# Shaping a minibinder for restriction endonuclease subunit S

A phenylalanine projects from a target helix, its ring surrounded by side chains from widely separated stretches of a 68-residue minibinder. It belongs to restriction endonuclease subunit S from Bacillota, of which this sequence may be a single domain.

Target: MTIHFLQNIFEKSINGEWGNEDSGKGEATAVIRTSNFLNSGRLNLDNIVCRDIDKNKNSDKILRTGDIIIEKSGGSPNQPVGRVVYFDVTDQDYFTNNFTSILRVKPGYNSKYIFYLMKYLYDTKKVLKFQNQTTGIINL

Starting binder: QTEEEIMQAFAKFYASLLKQGMFPALLEEAEEEEEEEEEDDDDDDAFVSPEFRKYFRILMKMPVLVQQ

Backbone model:
């Protein structure tokens, strides 16, 4: 067991993609939005939307099993910024939208374990507690 | 290993770090590593809230115990 920093566990953060309105050619791809996030860290796909996204140009943005998706916008006292979900859906290709990013775990790390860690840090507000220890009272 | 056992291990680890006051030194180490990286304007995300930028910067510097 060694201490790492989260920044060293992920490949470079990958921005989400929104694409264009469905052209009607039957080639649109499902796109996750923050409305699909459950506070449990799972996805609700019942109202998934489909967008026209060029898969050849955006091949690295196609979600892979084990990806962690983080919400980058929004936020309130009752639901602060930074919600995370674990992606393990295999029924079709998915993108995630531009209000989110893909955190793709490097080979050699257990992505489910890292997801549990990130969920723990979010739920317990550890980021704020640790920030307060460093420089006195600096609110996020 | 169950989810509950993992959460208990996290709680123990972070409680220990807080009690020992270790995070300021660990954060400084992580910030030195970040300072060696150049910002890449091509990777800017115009849809990132200022609130999230602050949160994410600290989140990425959080220490974690991992097995290799």
């Amino acid at each position: 067991m060694t201490i790492h920093f989260l920044q060293n566990i992920f490949e470079k953060s990958i921005n989400g993609e929104w694409g264009n309105e469905d052209s009607g050619k039957g080639e649109a791809t499902a796109v996750i939005r923050t409305s699909n996030f459950l506070n449990s860290g799972r996805l609700n796909l019942d109202n998934i939307v489909c967008r026209d996204i060029d898969k050849n140009k955006n091949s690295d943005k196609i979600l892979r099993t084990g990806d962690i998706i983080i919400e980058k916008s929004g936020g309130s006292p009752n639901q602060p910024v930074g919600r995370v979900v674990y992606f393990d859906v295999t029924d079709q290709d998915y993108f995630t939208n531009n209000f989110t990013s893909i955190l793709r775990v490097k080979p050699g790390y257990n992505s489910k374990y890292i997801f549990y860690l990130m969920k723990y840090l979010y739920d317990t507000k550890k980021v704020l507690k640790f920030q307060n220890q460093t420089t006195g009272i600096i609110n996020l | 290993q169950t989810e509950e056992e993992i959460m208990q291990a996290f709680a123990k680890f972070y409680a220990s770090l807080l009690k020992q006051g270790m995070f300021p030194a660990l954060l400084e180490e992580a910030e030195e590593e970040e300072e060696e990286e150049e910002e890449d304007d091509d990777d800017d995300d115009a849809f990132v809230s200022p609130e999230f930028r602050k949160y994410f910067r600290i989140l990425m510097k959080m220490p974690v115990l991992v097995q290799q």

That ring is target Phe130. Binder helix 1 lies along target Tyr113, Tyr116 and Tyr120, helix 2 reaches target Phe5 and Thr134, helix 3 covers target Ile70 and Val81, and the tail follows the target's first residues.

Every structure and outcome here is a computed prediction, with nothing measured in a lab. Each variant edits the working design, the best binder so far, and its edits are kept only if it improves on that design.

## Y14F

Binder Tyr14 nestles among target Leu117, Tyr120, Leu121, Lys126 and Phe130. Can it spare its hydroxyl?

The loss is predicted to be severely harmful. The new ring only grazes target Phe130 and Gln133. The hydroxyl may help seat the ring, though no hydrogen bond appears that would explain this.

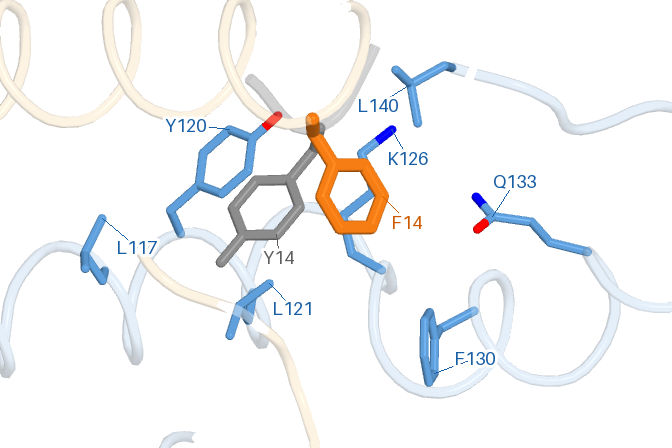
Y14F near target Leu117, Tyr120 and Phe130, with the old side chain gray, the new one orange and target residues blue. Dashes in these pictures mark polar contacts in a single prediction; the text goes by what most predictions agree on, which may be fewer bonds.

## A30L, F47Y, L65I and Q67N

Binder Ala30 meets target Phe5 and Gln7, binder Phe47 covers target Asn98 and Phe99, and binder Leu65 and Gln67 touch target Met1. What do these mostly conservative edits do?

Together they are predicted to be harmful. Binder Leu30 now touches target Phe130, which binder Tyr14 and Leu18 leave. The larger side chain may be displacing useful partners.

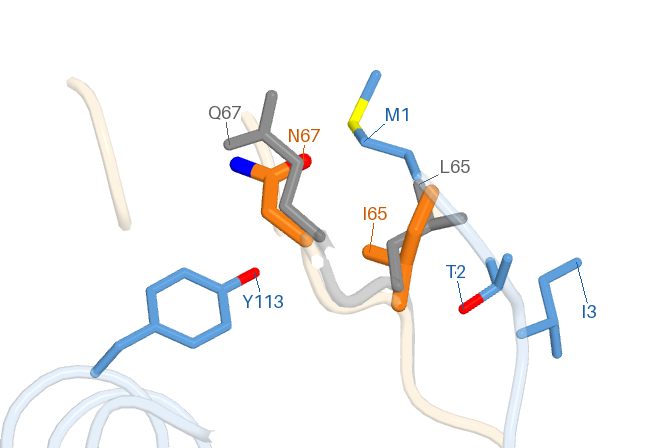
L65I and Q67N beside target Met1, Thr2, Ile3 and Tyr113.

## L26A, D44A, K61R and L65F

Binder Leu26 rests on target Phe5, and binder Leu65 on target Met1 and Thr2, while binder Asp44 and Lys61 make only glancing contact. How does the interface take their replacement?

The set is predicted to be harmful. Binder Phe65 keeps target Met1, but binder Ala26 and Glu29 lose target Phe5, and binder Asp45 loses its salt bridge to target Lys72. Uncovering the target's ring plausibly contributes.

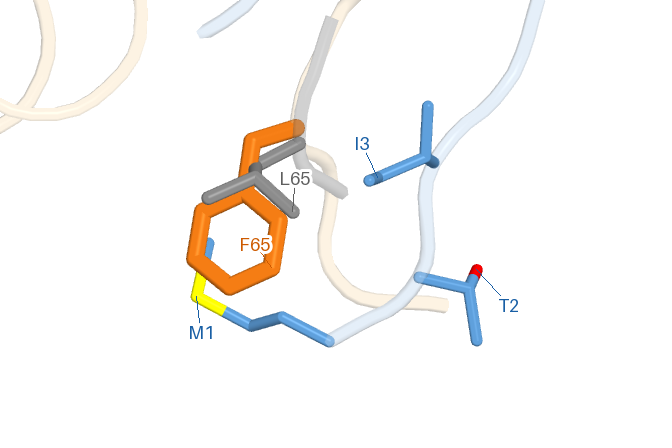
L65F beside target Met1, Thr2 and Ile3.

## E3I, M22T, P24Y and M60Q

Binder Glu3 touches target Tyr116, binder Pro24 touches target Thr134, and binder Met22 has no lasting partner. Binder Met60 pairs its backbone with target Leu6 and Gln7 and leans on target Phe10. What if all four change?

The result is predicted to be very harmful, and the binder can no longer be placed reliably. A polar amide may suit the greasy surroundings of position 60 poorly, but no edit can be singled out.

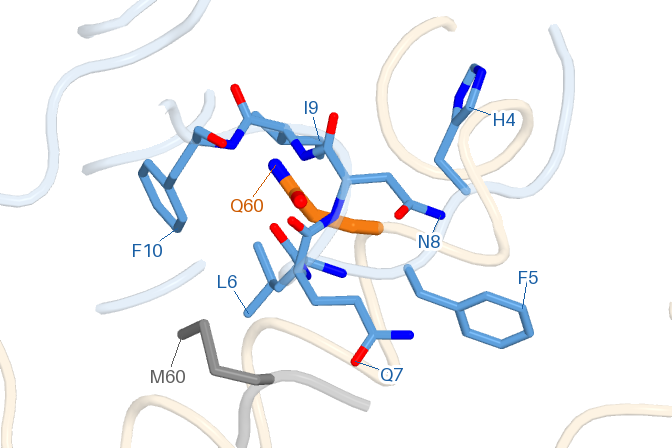
M60Q, laid onto the earlier pose, near target Leu6, Gln7 and Phe10.

## I6M, E33D, K54R and M62L

Binder Ile6 lies on target Tyr113 and Tyr116, binder Glu33 hydrogen-bonds to target Gln7, and binder Lys54 has no steady partner. Binder Met62 sits against target Leu121, Val127 and Phe130. Does trading like for like matter?

It is predicted to be helpful, and all four edits enter the working design. Binder Met6 keeps both tyrosines, binder Asp33 loses the hydrogen bond, and binder Arg54 brushes target Gln131. Binder Leu62 retains target Leu121, Phe130 and a backbone bond to target Leu6. Elsewhere, binder Leu18 gains target Lys126 and Lys129, and binder Ile58 gains target Phe130. Closer packing along this target helix may be the benefit, whichever edit causes it.

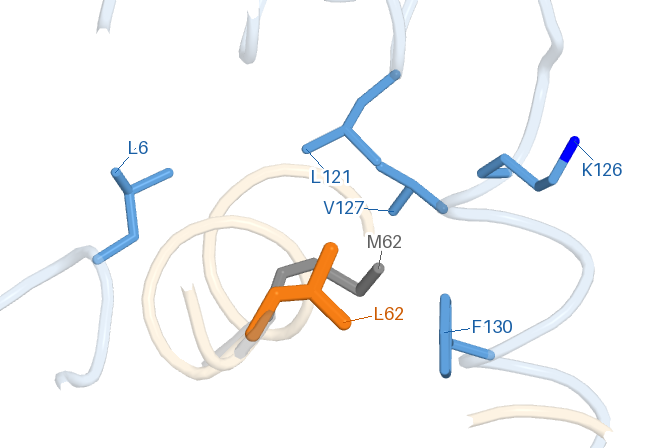
M62L among target Leu6, Leu121, Val127 and Phe130.

## A11Y

Binder Ala11 sits against target Tyr120. What would a large ring do there?

It is predicted to be strongly harmful. Binder Tyr11 keeps that contact and hydrogen-bonds to target Asp123, yet binder Met6, Met7 and Tyr14 each lose some packing. Alanine probably lets helix 1 lie close, an advantage the new bond cannot replace.

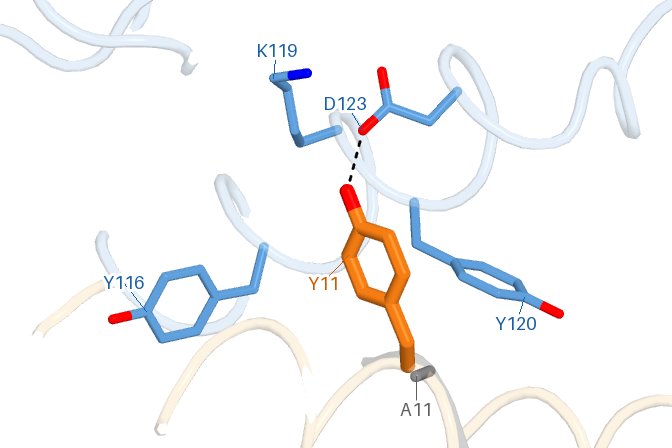
A11Y near target Tyr120 and Asp123, with the old binder laid onto the new pose.

## E3W

Binder Glu3 leans on target Tyr116. How does tryptophan fare beside this aromatic neighbor?

The swap is predicted to be harmful. Binder Trp3 touches the same tyrosine, but binder Met7 no longer does, so the bulky ring may simply compete for surface already covered.

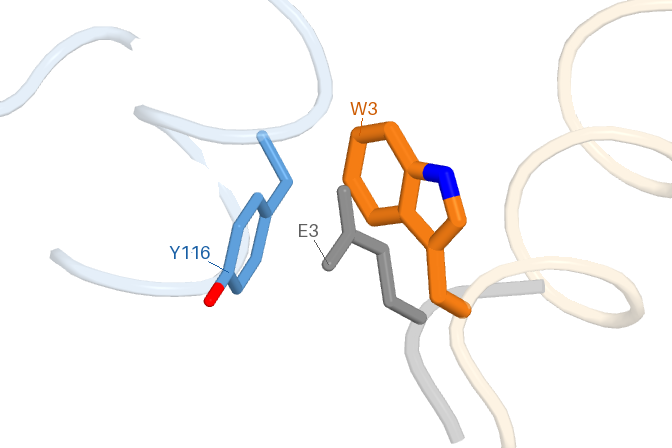
E3W beside target Tyr116.

## L18F, G21T, D42I and I58Q

Binder Leu18 and Ile58 both press on target Phe130 and its neighbors, binder Gly21 skims target Gln133, and binder Asp42 has no stable contact. What follows from changing them together?

This variant is predicted to be highly harmful. The binder shifts, its Phe18 lands on target Leu121, and the other new residues find no lasting partner. Losing aliphatic packing around target Phe130 is a likely cause.

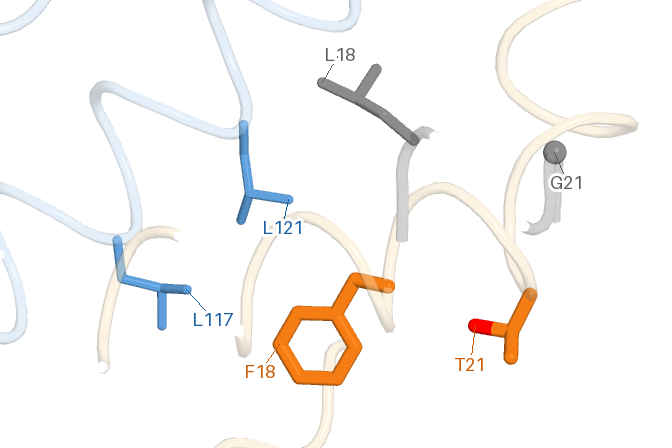
L18F and G21T with target Leu117 and Leu121, the old binder laid onto the new pose.

## V66P

In the tail, binder Val66 touches target His4 and Tyr109. What happens when proline constrains the backbone here?

Proline is predicted to be helpful, and V66P joins the working design. Binder Pro66 trades the old contacts for a backbone hydrogen bond to target Tyr113, and binder Gln67 settles against that ring too. The stiffer backbone may hold the tail toward this tyrosine.

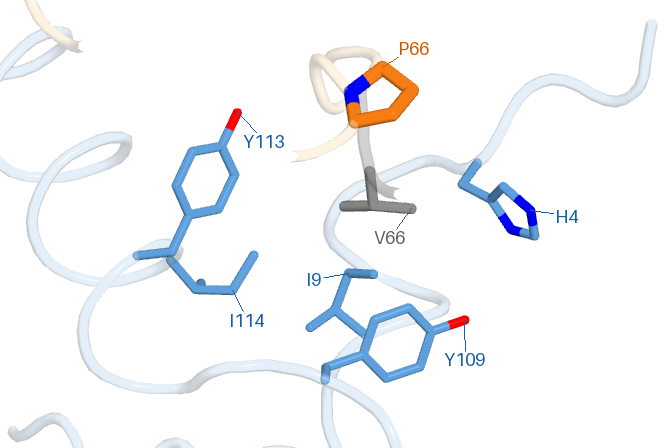
V66P with target His4, Tyr109 and Tyr113.

## E29F, E31M, E34Y and E51R

Binder Glu29 touches target Phe5 and binder Glu51 touches target Val81, while binder Glu31 and Glu34 make little or no contact. Are these glutamates replaceable?

Replacing them is predicted to be severely harmful, leaving no dependable placement for the binder. Contacts cannot settle why, though the large change in charge or newly exposed hydrophobic groups could be responsible.

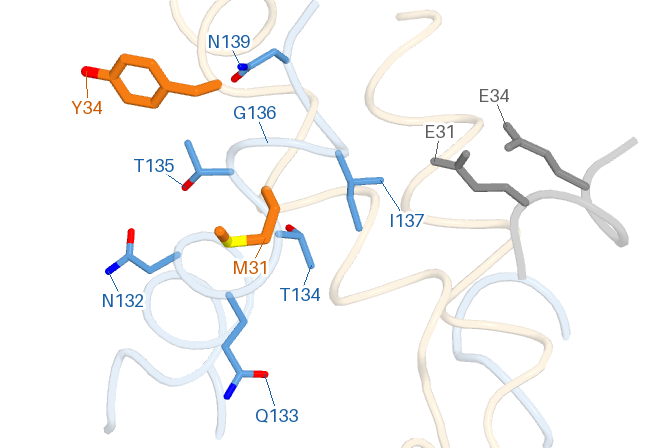
E34Y and E31M, laid onto the earlier pose, near target Gln133, Thr134 and Ile137.

## Y14F in the edited binder

Binder Tyr14 still contacts target Leu117, Tyr120, Leu121 and Phe130. Do the edits kept since the start change the answer for phenylalanine?

Again it is predicted to be very harmful, and now even the binder's position is uncertain. The same outcome in two backgrounds suggests that the hydroxyl matters, although its role remains unexplained.

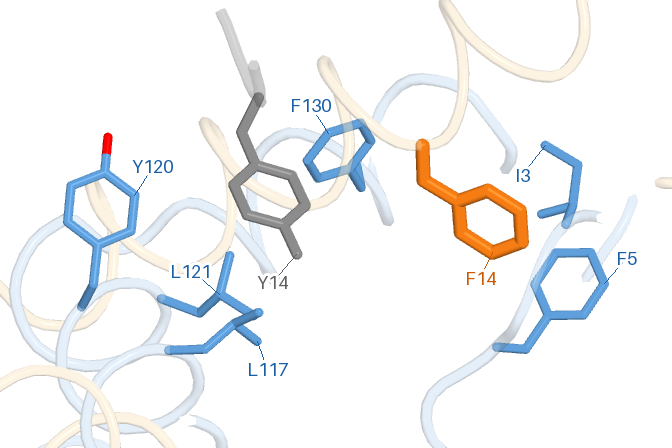
Y14F, laid onto the earlier pose, among target Leu117, Tyr120, Leu121 and Phe130.

## L17P, L18E, L27G and F47D

Binder Leu17 and Leu18 meet target Phe130, binder Leu27 meets target Thr134, and binder Phe47 covers target Asn98 and Phe99. How much rides on these hydrophobic side chains?

Their replacement is predicted to be harmful. Binder Pro17 still touches target Phe130 and binder Asp47 hydrogen-bonds to target Asn98, but binder Glu18 and Gly27 disengage. Lost packing probably contributes, and proline and glycine may also weaken their helices.

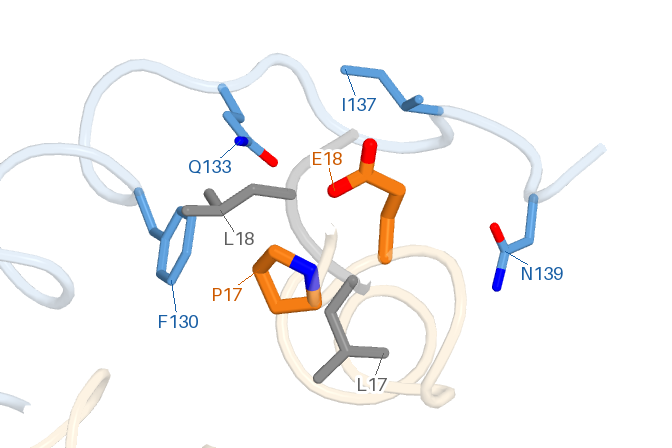
L18E and L17P near target Phe130 and Gln133, with the old binder laid onto the new pose.

## L65P

Binder Leu65 hydrogen-bonds through its backbone to target Tyr113. Does the tail welcome a second proline?

This one is predicted to be harmful. Binder Pro65 keeps the bond and adds target Leu117, but binder Leu17 loses target Phe130, and binder Leu18 loses target Lys126 and Lys129. A local gain seems to be paid for in helix 1.

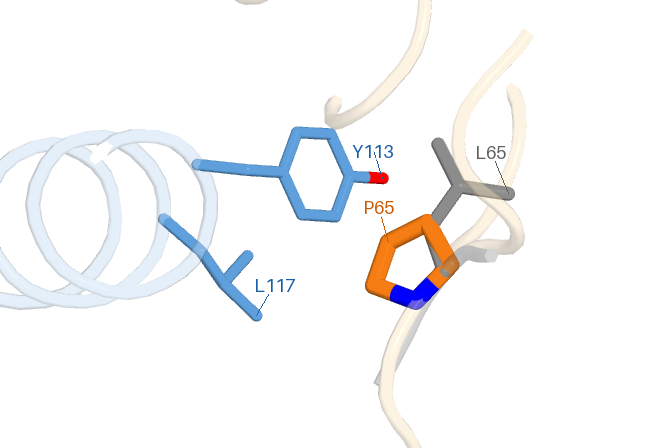
L65P beside target Tyr113 and Leu117.

## F10E, F23Y, D41G and F47Y

Binder Phe10 sits among target Tyr113, Tyr116, Leu117 and Tyr120, and binder Phe23 against target Phe130 and Thr134. Binder Asp41 brushes target Asn15, while binder Phe47 rests on target Asn98 and Phe99. Can the three aromatic positions become more polar?

The combination is predicted to be strongly harmful. The binder moves: its Glu10 only skims target Tyr113, its Tyr23 and Gly41 lose contact, and its Tyr47 keeps the old partners. A charge at hydrophobic position 10 is a natural suspect.

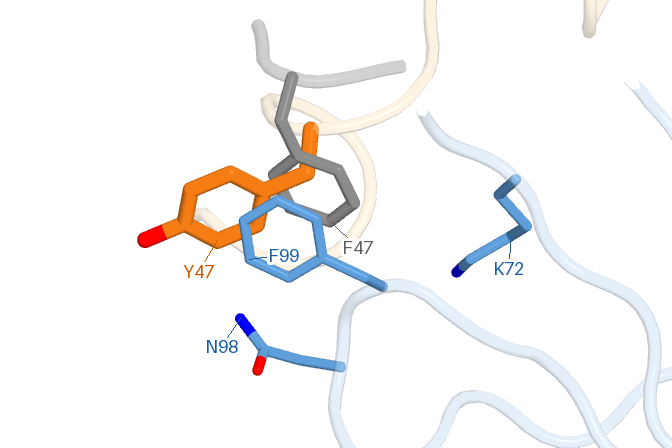
F47Y beside target Lys72, Asn98 and Phe99.

## L62Y

Binder Leu62 fits against target Leu121 and Phe130 while pairing its backbone with target Leu6. Is there room for tyrosine?

The edit is predicted to be severely harmful, and no trustworthy arrangement of the complex emerges. Since methionine and leucine both fit, a rigid ring with a polar tip probably mismatches this space.

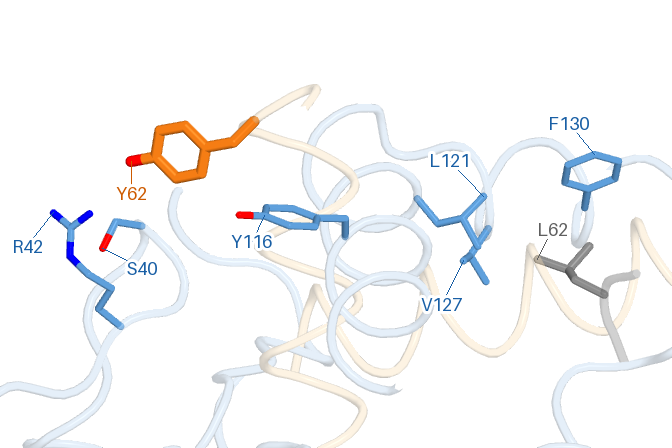
L62Y, laid onto the earlier pose, near target Leu121, Val127 and Phe130.

## Q1Y, F10M, F23M and D40Y

Binder Gln1 and Asp40 hardly engage the target, whereas binder Phe10 fills the target's tyrosine-lined patch and binder Phe23 spans target Phe130 and Thr134. Can methionine stand in for both rings?

These edits are predicted to be very harmful. Binder Met10 stays in the patch but misses target Tyr116, binder Met23 keeps only target Phe130, and neither new tyrosine finds a partner. Shape appears to matter as well as greasiness.

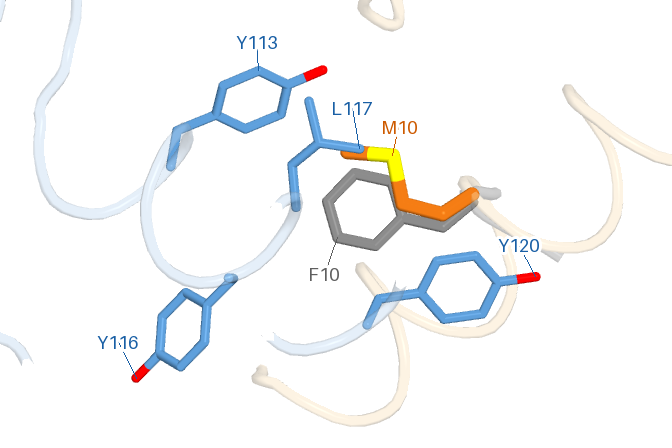
F10M among target Tyr113, Tyr116, Leu117 and Tyr120.

## F10Y, E34A, K61R and L62F

Binder Phe10 occupies that same patch, binder Leu62 touches target Leu121 and Phe130, and binder Glu34 and Lys61 graze target Gln7. What does a little more bulk in the core do?

The variant is predicted to be highly harmful. Binder Tyr10 retains only target Leu117, and binder Phe62 exchanges target Phe130 for Lys126 and Val127. Binder Arg61 settles on target Phe5 and Gln7, while binder Ala34 is unengaged. Crowding at either core position could explain the result.

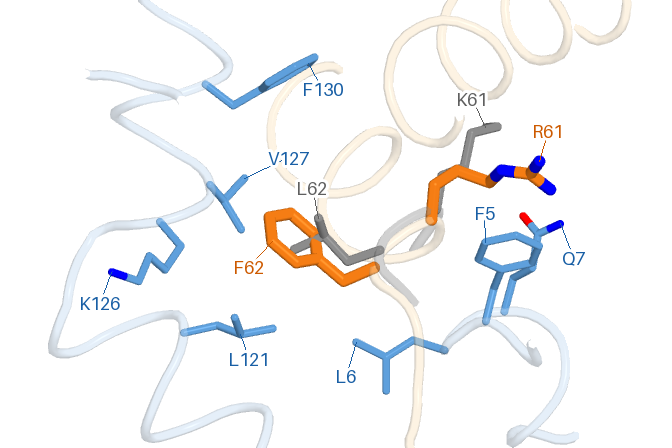
L62F and K61R with target Phe5, Gln7, Leu121 and Phe130.

## F10Y, L17E, F23A and S49A

Binder Phe10 lies among the target's tyrosines, binder Leu17 and Phe23 touch target Phe130, and binder Ser49 skims target Lys72 and Val81. How does F10Y fare in this company?

The group is predicted to be severely harmful. The binder shifts, its Tyr10 keeps only target Tyr113, and its Glu17 and Ala23 let go. Binder Ala49 bonds to the backbone of target Lys72 and touches target Val81, apparently too little to offset the lost hydrophobic contact.

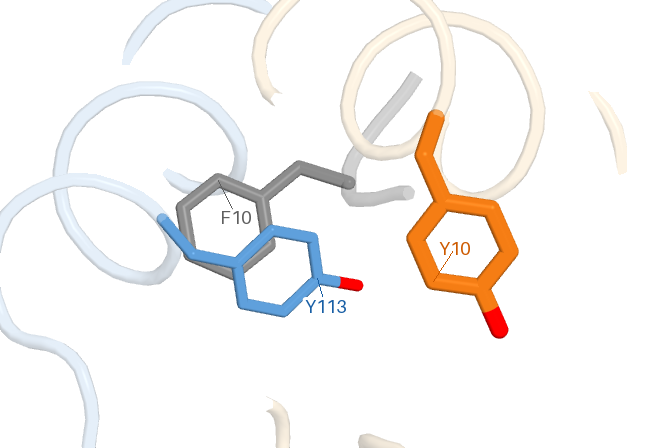
F10Y beside target Tyr113, with the old binder laid onto the new pose.

## The design with I6M, E33D, K54R, M62L and V66P

The best design overall is: QTEEEMMQAFAKFYASLLKQGMFPALLEEAEEDEEEEEEDDDDDDAFVSPEFRRYFRILMKLPVLPQQ

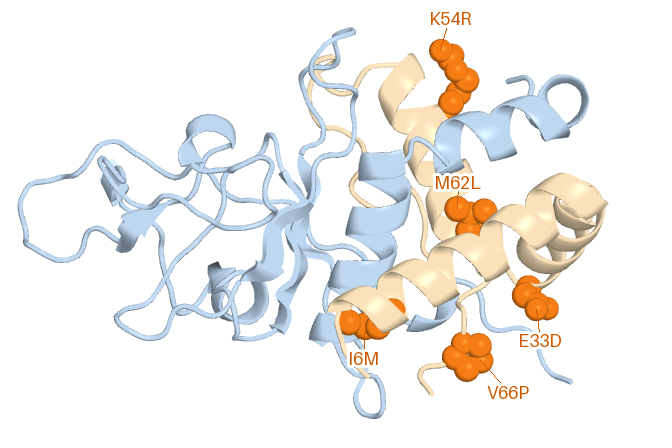
The final complex, with the target pale blue, the binder pale orange and side chains that differ from the start as orange spheres.

What does this target want from a binder? Along target Tyr113, Tyr116, Leu117 and Tyr120, the predictions favor a close-lying helix with phenylalanine at binder position 10, a small residue at 11 and tyrosine at 14. Single edits support the last two, while position 10 changes only alongside others.

Around target Phe130, they favor a hydrophobic collar of binder Leu17, Leu18, Phe23 and Ile58, with an aliphatic side chain at 62. Much of this evidence comes from grouped edits. Binder Phe52, Tyr55 and Phe56 cover the patch around target Ile70 and Val81, but are never varied.

Toward the tail, the favored model pairs the backbones of binder Met60, Leu62 and Val64 with the target's first residues, and prefers proline at 66 but not at 65.

The predictions argue against large rings at binder positions 3, 11 and 62, and less directly against charges in the hydrophobic patches or wholesale replacement of the binder's glutamates. In these models, a new contact seldom repays a disturbance to the packing of helix 1.